Designing an antibody against an archaeal nucleoside 2-deoxyribosyltransferase

The site on this archaeal nucleoside 2-deoxyribosyltransferase poses a problem of mixed chemistry. Acidic, basic, polar and aromatic side chains lie close together on helices, strands and loops, and an antibody Fv has to accommodate them all. Nothing here has been tested at the bench: the structures and all effects on binding come from a model.

Target sequence: MKKVFIGQAVTGQDIESLKKEMERVYSALSQAGYKPYSTLEEEGRNKFQKAGDWIRHAFETIDKHDIFLAIVRTEHRSEGMLMEIGYVLSKKKKLVLAINKNVKNSYLADVADEVIEWETLDELESKLEKLKI

Starting Fv: VH: EVQLQESGPSLVKPSQTLSLTCSVTGDSVSSDYWSWIRKFPGNKLEYMGYITSRGSTYYHPSLKSRISITRDTSKNQYYLQLNSVTTEDTATYYCASYYLFVWGAGTTVTVSS VL: DIVLTQSPATLSVTPGDSVSLSCRASQSKSNDFHWYQQKSHESPRLLIKYAFILHSGIPSRFSGSGSGTDFTLSINSVETEDFGMYFCQQRYGKRVTFGGGTKLEIK

Predicted structure:
């Protein structure tokens, strides 16, 4: 049974809306038999004062997981997520990219082991429920 | 913050229709899926069904012939109707979010002559 | 149909004890599995979601483990506010199932 760490842009996002969307993602992956997690679940419990502390913590958490699932929703560049992806690549950990069809000019698809394109959250859920990796 | 509150009669006669309302605040009824659950005397929980953000429904097979879940987006409410009730339908009824992470306070309905 | 079997039905303990509550699913490899607490005259309160994730605001003395068909809720050093009913719940496809509950009571 494989553990999936989910990376995504968090800074500048509506956290409550993101948490609501993530419950759909967690449920889909859980239905497919995976153990999903993200550091979003640690919001409010870990009192890191610096963004760098969150990134280093994310690396430690990634080390405990089998798969990194990157969810890319918009053209917005997330420094944190890009650093996490770089870490994943350097550790030769499996990278799955779930990228919105409207995102342009990204090299992430070229470095991912698997790519899931999606347009709506319903489509993303359906594809994640069927994910076999 | 999402809050849910049940309302409706506390006493219903056998063979009648049980009708309950869930009032939703802090979110739109049309932006999520919403559930009904009941707890029998003796603490047994039963999932009854849900209504989707688009108004389609899923019902527990044991209730499918008697249950209806509907909504009114203008009032930000969704509803439970349970037809042809018997004393075995006596329970505390809860509304809840789809994933069951947010629950209403519950309303106790007794089915008795 | 999926059946969730909780054991024990009742667990009598002294505050400060550490306990484990068991929930066994009759089938499924789904980790869409959750633990709830329900105290007298209250609605259910989520403790652990997706088998392992501590819900926001829940004390760290609660933890969840297991997978597949066997799931465990652990309470390290029970406090007086912890007494009440505990339910497991699983989602498999469209089906939602609850366990029969474990009553945690003071000895």
């Amino acid at each position: 049974m494989k553990k999936v760490f989910i990376g995504q842009a968090v800074t500048g996002q509506d956290i409550e809306s993101l948490k609501k969307e993530m419950e759909r993602v967690y449920s889909a992956l859980s239905q497919a038999g995976y153990k999903p997690y993200s550091t979003l679940e640690e919001e409010g419990r870990n009192k890191f004062q610096k963004a760098g502390d969150w990134i280093r913590h994310a690396f430690e958490t990634i080390d405990k997981h089998d798969i990194f699932l990157a969810i890319v929703r918009t053209e917005h560049r997330s420094e944190g997520m890009l650093m996490e992806i770089g870490y994943v690549l350097s550790k030769k950990k499996k990278l799955v990219l779930a990228i919105n069809k409207n995102v342009k000019n990204s090299y992430l698809a070229d470095v991912a082991d698997e790519v899931i394109e999606w347009e709506t959250l319903d489509e993303l859920e359906s594809k994640l429920e069927k994910l076999k990796i | 913050e999402v809050q849910l509150q049940e309302s409706g009669p506390s006493l219903v006669k056998p063979s009648q229709t049980l009708s309950l309302t869930c009032s939703v605040t802090g979110d739109s009824v049309s932006s999520d899926y919403w559930s009904w659950i009941r707890k029998f005397p003796g603490n047994k929980l039963e999932y009854m069904g849900y209504i989707t953000s688009r108004g389609s429904t899923y019902y527990h097979p044991s209730l499918k012939s008697r249950i209806s879940i509907t909504r009114d987006t203008s009032k930000n409410q969704y509803y439970l109707q349970l037809n042809s009730v018997t004393t075995e339908d006596t329970a505390t009824y809860y509304c809840a979010s789809y994933y069951l992470f947010v629950w209403g306070a519950g309303t106790t309905v007794t089915v008795s002559s | 149909d999926i059946v969730l079997t909780q054991s024990p039905a009742t667990l009598s303990v002294t505050p400060g004890d550490s306990v484990s509550l068991s929930c066994r699913a009759s089938q499924s490899k789904s980790n869409d599995f959750h633990w709830y607490q329900q105290k007298s005259h209250e609605s259910p309160r989520l403790l652990i979601k997706y088998a392992f994730i501590l819900h926001s605001g829940i004390p760290s003395r609660f933890s969840g483990s297991g997978s597949g068909t066997d799931f465990t809720l652990s309470i390290n050093s029970v406090e007086t506010e912890d007494f009440g009913m505990y339910f497991c719940q699983q989602r498999y496809g469209k089906r939602v199932t609850f366990g029969g509950g474990t009553k945690l009571e003071i000895k």

Numbering is sequential along each chain. Antibody residues are marked heavy or light, and all others belong to the target. At the start, the light chain covers the helical stretch from E23 to Q31 and the neighbouring strand, while the heavy chain reaches K20, E23, R24 and S27. Each variant is built on, and compared with, the best design so far, called the template.

1. What does light F52R/S56R do in CDR-L2? Prediction: it strongly destabilizes the complex, and the template stays. Light F52 rests against K35, and light S56 grazes R45. The variant cannot be placed with confidence, so its contacts are unknown. Both arginines would bring positive charge near basic target residues, which suggests repulsion, though neither swap is tested alone.

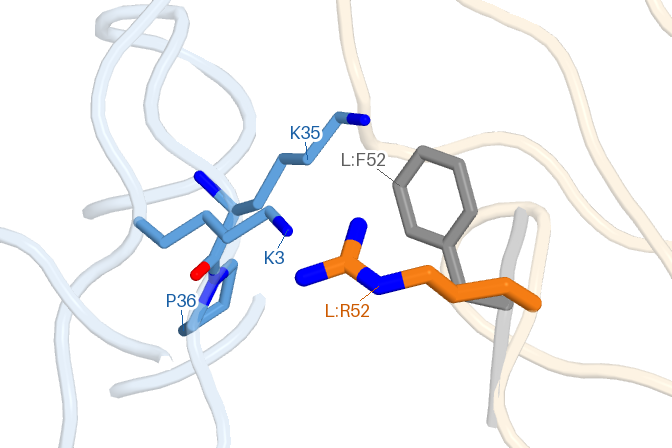
Light F52R, laid onto the template's pose near K3, K35 and P36, with the old side chain gray, the new one orange and target residues blue. The close-ups each come from a single predicted structure, whose polar contacts are dashed; the text counts only contacts that most of the models share.

2. How does heavy R54S in CDR-H2 fare with light F52Y in CDR-L2? Prediction: computed binding goes up, and this becomes the template. Light Y52 still lies against K35 and adds hydrogen bonds to the backbone of K35 and P36, as a hydroxyl on the ring allows. Heavy position 54 makes no lasting contact either way. The tyrosine is the more visible explanation, but the swaps are not separated.

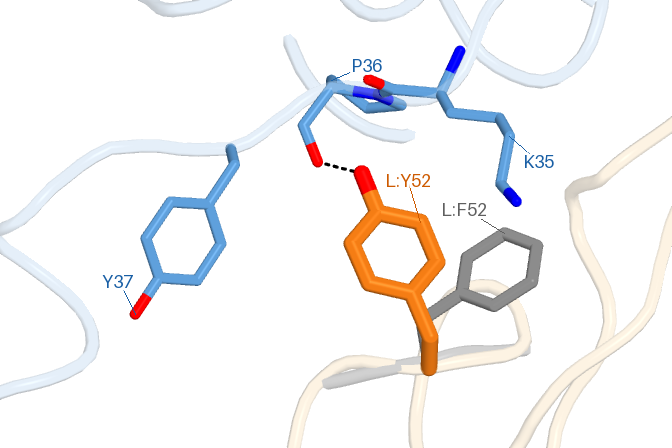
Light F52Y beside target K35, P36 and Y37.

3. What about tryptophans in CDR-H3 and CDR-L2, heavy Y99W with light Y52W? Prediction: the pair improves binding, and both are kept. Heavy W99 covers E23, R24 and S27, as the tyrosine did. Light W52 gives up the hydrogen bond to K35 but keeps the one to the P36 backbone, and spreads across K3, K35, Y37 and H65. Broader ring contact plausibly outweighs the loss of the salt bridge between heavy D32 and K20.

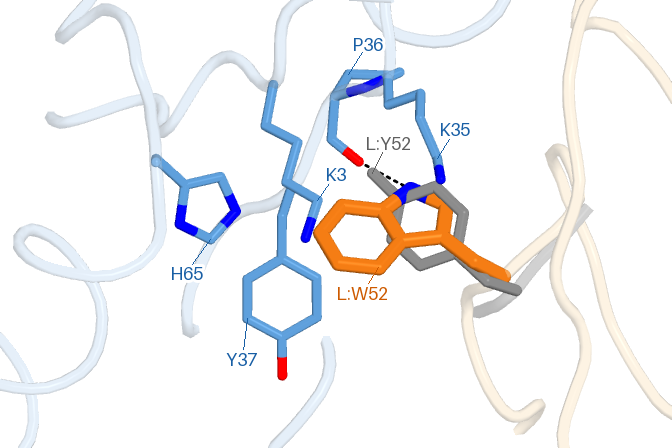
Light Y52W among target K3, K35, P36, Y37 and H65.

4. What follows from heavy S54K in CDR-H2 and light S30P in CDR-L1? Prediction: the variant scores far below the template and is dropped. Heavy position 54 remains out of contact. Light P30 presses on Q31, which the serine only brushed, but neighbouring light N31 loses its packing on target S30 and its hydrogen bonds to the G33 and Y34 backbone. The substitution may disturb how the loop presents that asparagine.

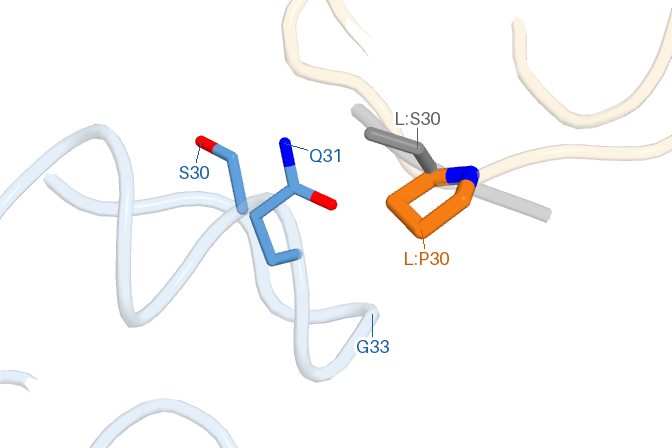
Light S30P near target S30, Q31 and G33.

5. How does light D32N/I53M, in CDR-L1 and CDR-L2, compare? Prediction: it is expected to be a weaker binder, so the template stands. Light D32 hydrogen-bonds to both S27 and Q31, whereas the asparagine holds only S27. Light M53 trades Y37 for Y26 and P36 while keeping E41. Light Y92 gains contact with Q31, but light W52 loses its bond to P36 and light L54 leaves R45. Either swap could be responsible.

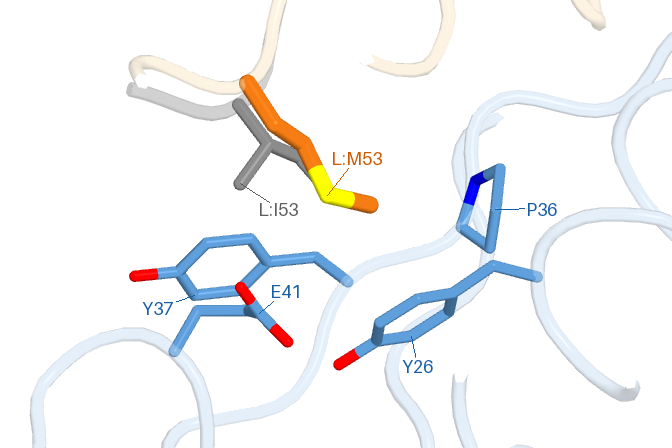
Light I53M with target Y26, P36, Y37 and E41.

6. What happens with heavy Y33S in CDR-H1 and light H55P/S56G in CDR-L2? Prediction: they stabilize the complex, and all are carried forward. The swapped residues' own contacts hardly change: heavy position 33 has no steady partner, light P55 keeps the backbone hydrogen bond to R45, and light G56 only skims it. However, light I53 now reaches Y26, and the light L54 backbone bonds to R45. Rigid proline beside flexible glycine may seat the loop better.

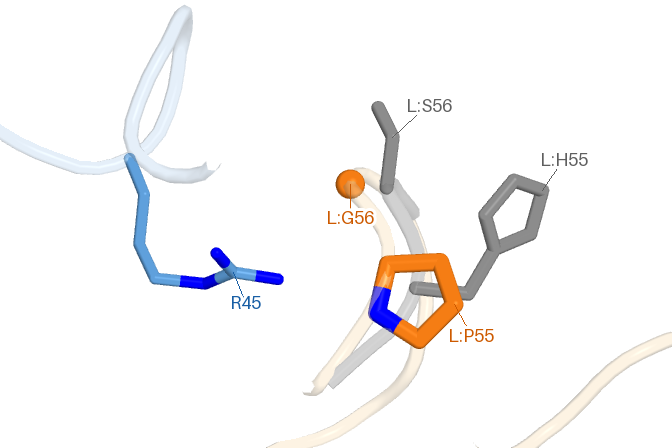
Light H55P/S56G next to target R45.

7. What is the effect of light R91N alone, in CDR-L3? Prediction: it impairs binding and is not kept. The arginine makes only glancing contact with S27 and Q31. The asparagine gains a backbone hydrogen bond to Q31, but light G93 loses its own, and framework residue light S67 leaves M1. A residue with little direct contact may still help position its neighbours.

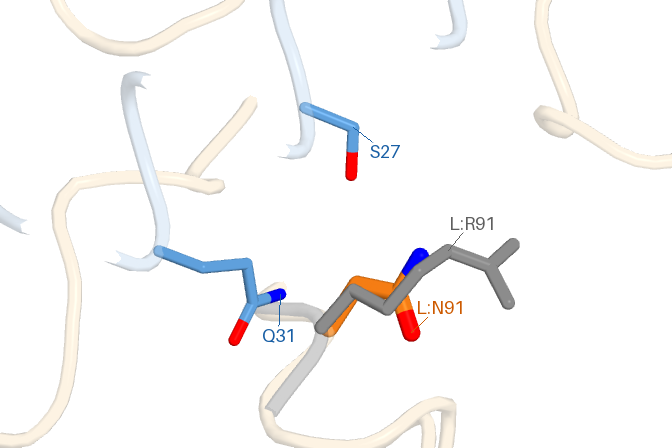
Light R91N near target S27 and Q31.

8. And light D32Q alone, in CDR-L1? Prediction: computed binding goes down sharply, leaving the template in place. Glutamine still hydrogen-bonds to S27 and Q31 and even adds the S27 backbone. Yet it no longer packs against Q31, and light G93 loses its bond there. Together with the asparagine variant, this suggests that a short, charged carboxylate fits better than a neutral amide.

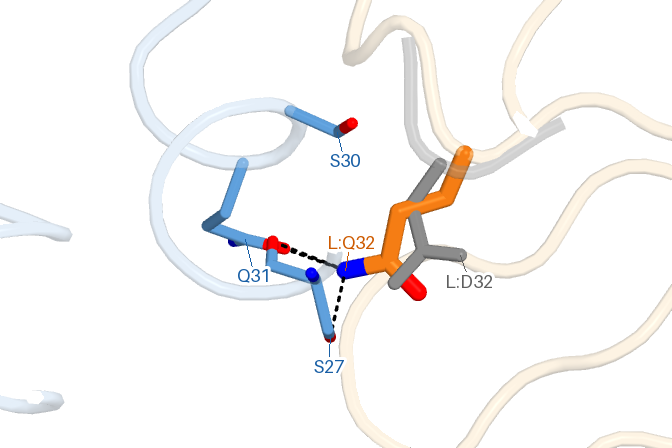
Light D32Q beside target S27, S30 and Q31.

9. What comes of heavy D32K in CDR-H1 with light I53V in CDR-L2? Prediction: the variant is expected to be a much weaker binder and is set aside. In the template, heavy D32 sits at the edge of K20, and light I53 fits against Y26, Y37 and E41. No reliable pose emerges for the variant. Lysine could repel K20 while the smaller valine leaves a gap.

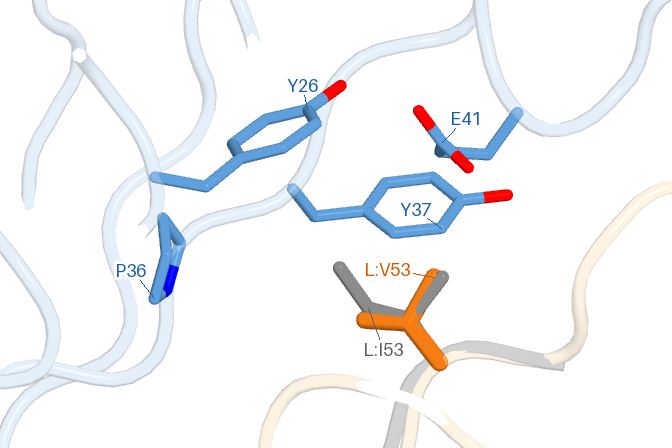
Light I53V with target Y26, P36, Y37 and E41.

10. How does light S30D/K49R/G93P, spanning CDR-L1, the framework and CDR-L3, perform? Prediction: it scores far below the template, which is retained. Light R49 keeps the lysine's salt bridges to E23 and E41, light P93 keeps the backbone bond to Q31, and light D30 remains marginal. Only the contact of light W52 with H65 disappears. The contacts do not account for so large a drop.

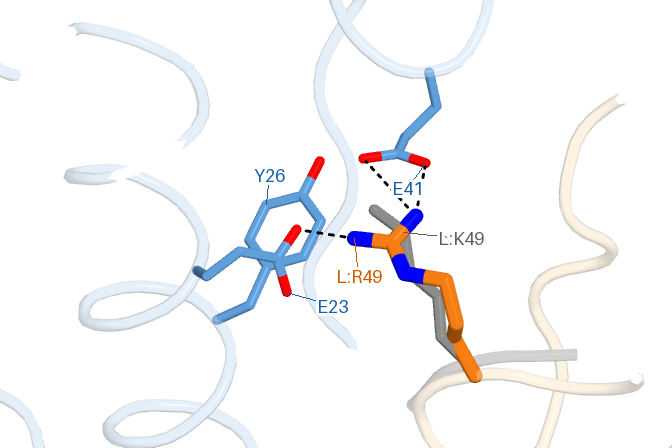
Light K49R with target E23, Y26 and E41.

11. What does light K49Q/Y50I/L54S do in and beside CDR-L2? Prediction: it severely impairs binding and is discarded. In the template, light K49 pairs with E23 and E41, light Y50 hydrogen-bonds to E23 and lies on Y26 and S27, and the light L54 backbone bonds to R45. The variant has no trustworthy pose. Removing both the charge and the phenol probably leaves the acidic patch poorly matched.

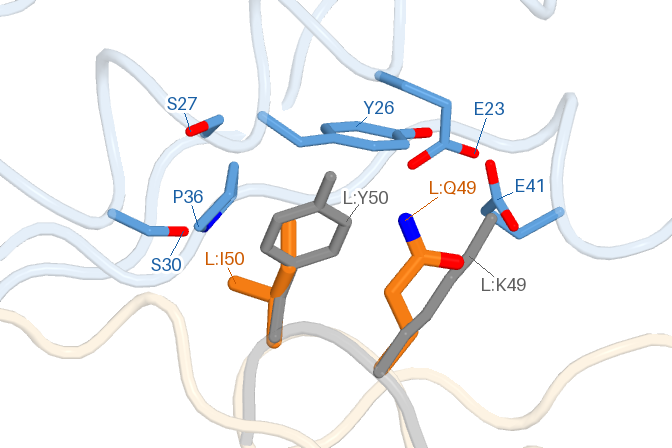
Light Y50I/K49Q laid onto the template's pose, with target E23, Y26, S27 and E41.

12. What about heavy F101L in CDR-H3 with light P55I in CDR-L2? Prediction: computed binding is about unchanged, and the template stays. Heavy L101 only brushes E23, where the phenylalanine packed. Light I55 loses the backbone bond to R45, and light I53 slips off Y26. These contacts may be dispensable, or their loss may be offset in ways the contacts do not show.

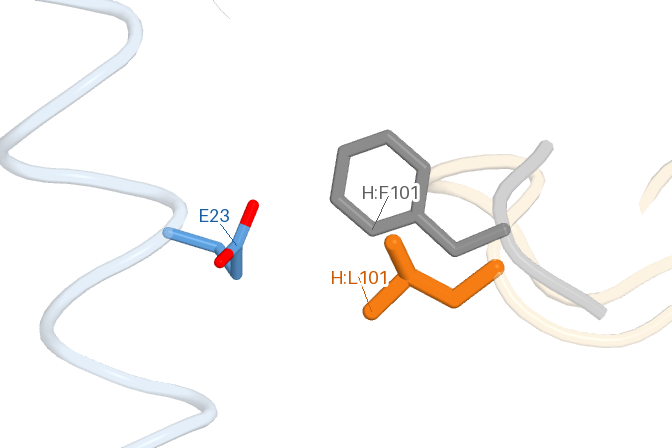
Heavy F101L beside target E23.

13. How does light Y50L/Y92Q, in CDR-L2 and CDR-L3, fare? Prediction: it destabilizes the complex and is not adopted. Leucine keeps Y26 but loses S27 and, lacking a hydroxyl, the hydrogen bonds to E23. Light W52 also loses K3, H65 and its bond to P36. Light position 92 stays on the fringe of Q31, so losing light Y50 is the likelier cause.

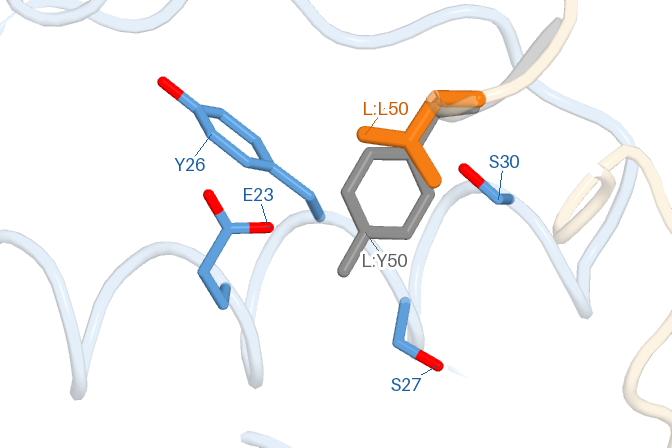
Light Y50L among target E23, Y26, S27 and S30.

14. What does heavy D27Y do alone, in CDR-H1? Prediction: the variant is expected to be a stronger binder and becomes the template. A salt bridge to K20 gives way to tyrosine packing on that lysine, while heavy F101 loosens from E23. Exposed salt bridges often contribute little because water competes for both charges, so a ring against the lysine's long side chain may be worth more.

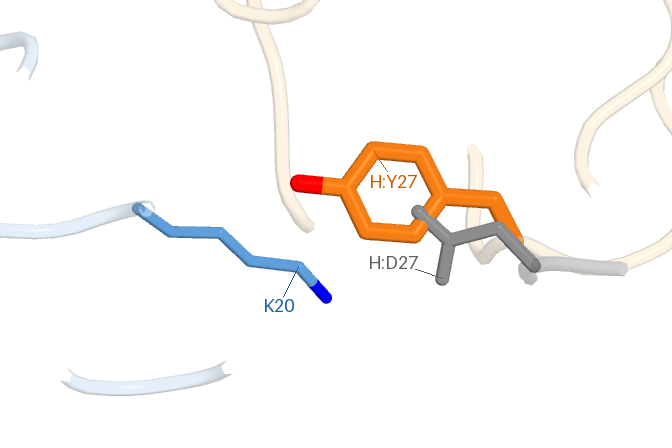
Heavy D27Y beside target K20.

15. What follows from light S30I/G93T, in CDR-L1 and CDR-L3? Prediction: computed binding goes down, and neither swap is kept. Neither new residue holds a steady contact. The backbones of light R91 and Y92 take over from light G93 in bonding to Q31, but light N31 loses its backbone bond with target S30, and light D32 no longer packs on S27 or Q31. The branched side chains may shift both loops.

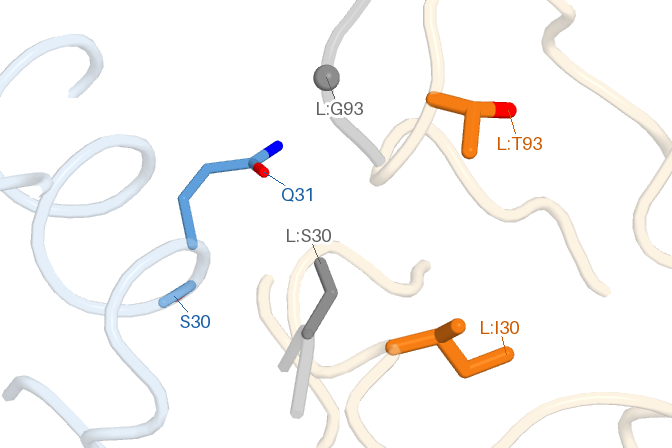
Light S30I/G93T near target S30 and Q31.

16. What does light I53V do by itself in CDR-L2? Prediction: it scores below the template and is dropped. One methyl group smaller, valine keeps E41 but loses Y26 and Y37. Light W52 also comes off P36, although heavy L100 gains contact with K20. Since the longer methionine also appears in a variant predicted to be weaker, isoleucine's particular shape seems to suit this spot.

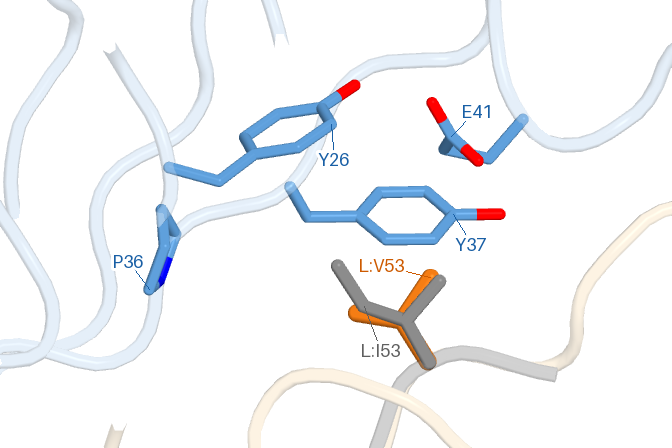
Light I53V near target Y26, P36, Y37 and E41.

17. How does heavy F101I in CDR-H3 combine with light S30Y in CDR-L1? Prediction: the pair greatly impairs binding, and the template stands. Heavy I101 packs on E23, light Y30 packs on Q31, and heavy D32 regains its salt bridge to K20. But light N31 loses its bonds to the G33 and Y34 backbone, and light D32 stops packing on Q31. As with proline at light position 30, new contact seems to come at the neighbours' expense.

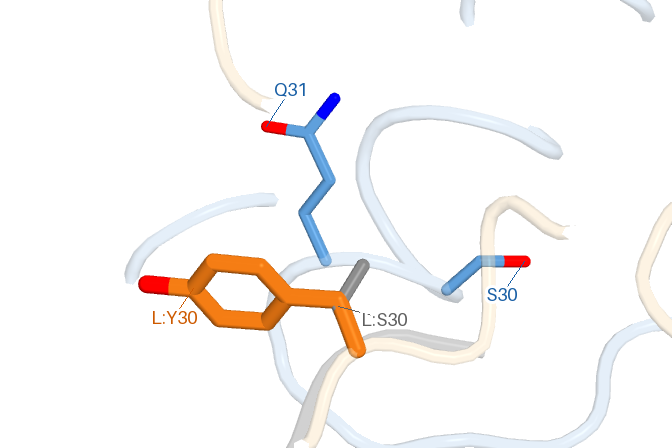
Light S30Y beside target S30 and Q31.

The best design overall is variant 14, which carries heavy D27Y/Y33S/R54S/Y99W and light F52W/H55P/S56G. It is predicted to bind far better than the starting Fv, with a confidently modelled interface.

Final Fv: VH: EVQLQESGPSLVKPSQTLSLTCSVTGYSVSSDSWSWIRKFPGNKLEYMGYITSSGSTYYHPSLKSRISITRDTSKNQYYLQLNSVTTEDTATYYCASYWLFVWGAGTTVTVSS VL: DIVLTQSPATLSVTPGDSVSLSCRASQSKSNDFHWYQQKSHESPRLLIKYAWILPGGIPSRFSGSGSGTDFTLSINSVETEDFGMYFCQQRYGKRVTFGGGTKLEIK

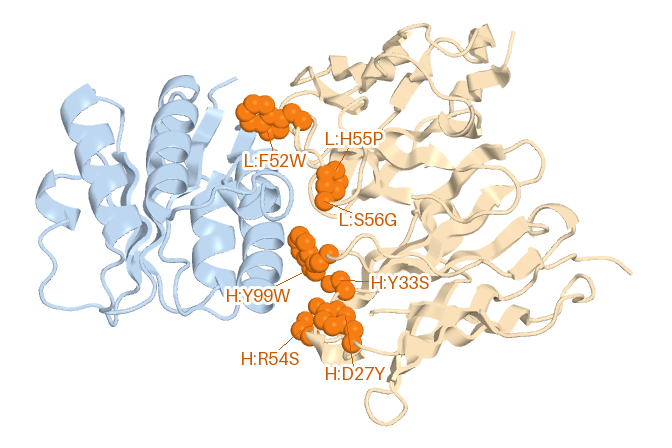
The whole final complex, with the target pale blue, the antibody pale orange and side chains that differ from the start as orange spheres.

What does this target want from a binder? The predictions favor an interface carried mainly by the light chain. The acidic E23 and E41 suit a positive charge at light position 49, with light Y50 supplying a hydroxyl for E23 and a ring for Y26 and S27. Light position 52 suits a large aromatic that can hydrogen-bond to the P36 backbone, and light position 53 suits isoleucine against Y26 and Y37. Around S27 to Y34, the predictions favor the short polar side chains of light N31 and D32, with light S30, R91 and G93 left in place. On the heavy chain, they favor tyrosine at position 27 against K20 and accommodate tryptophan at position 99 over E23, R24 and S27.

The clearest things to avoid, each tested alone, are light D32Q, R91N and I53V. Combined swaps also argue, less directly, against positive charge facing K20, K35 or R45, aliphatic replacements for light Y50, and any of the tested replacements for light S30. In these models, a new contact is seldom worthwhile if it unseats the residues next to it.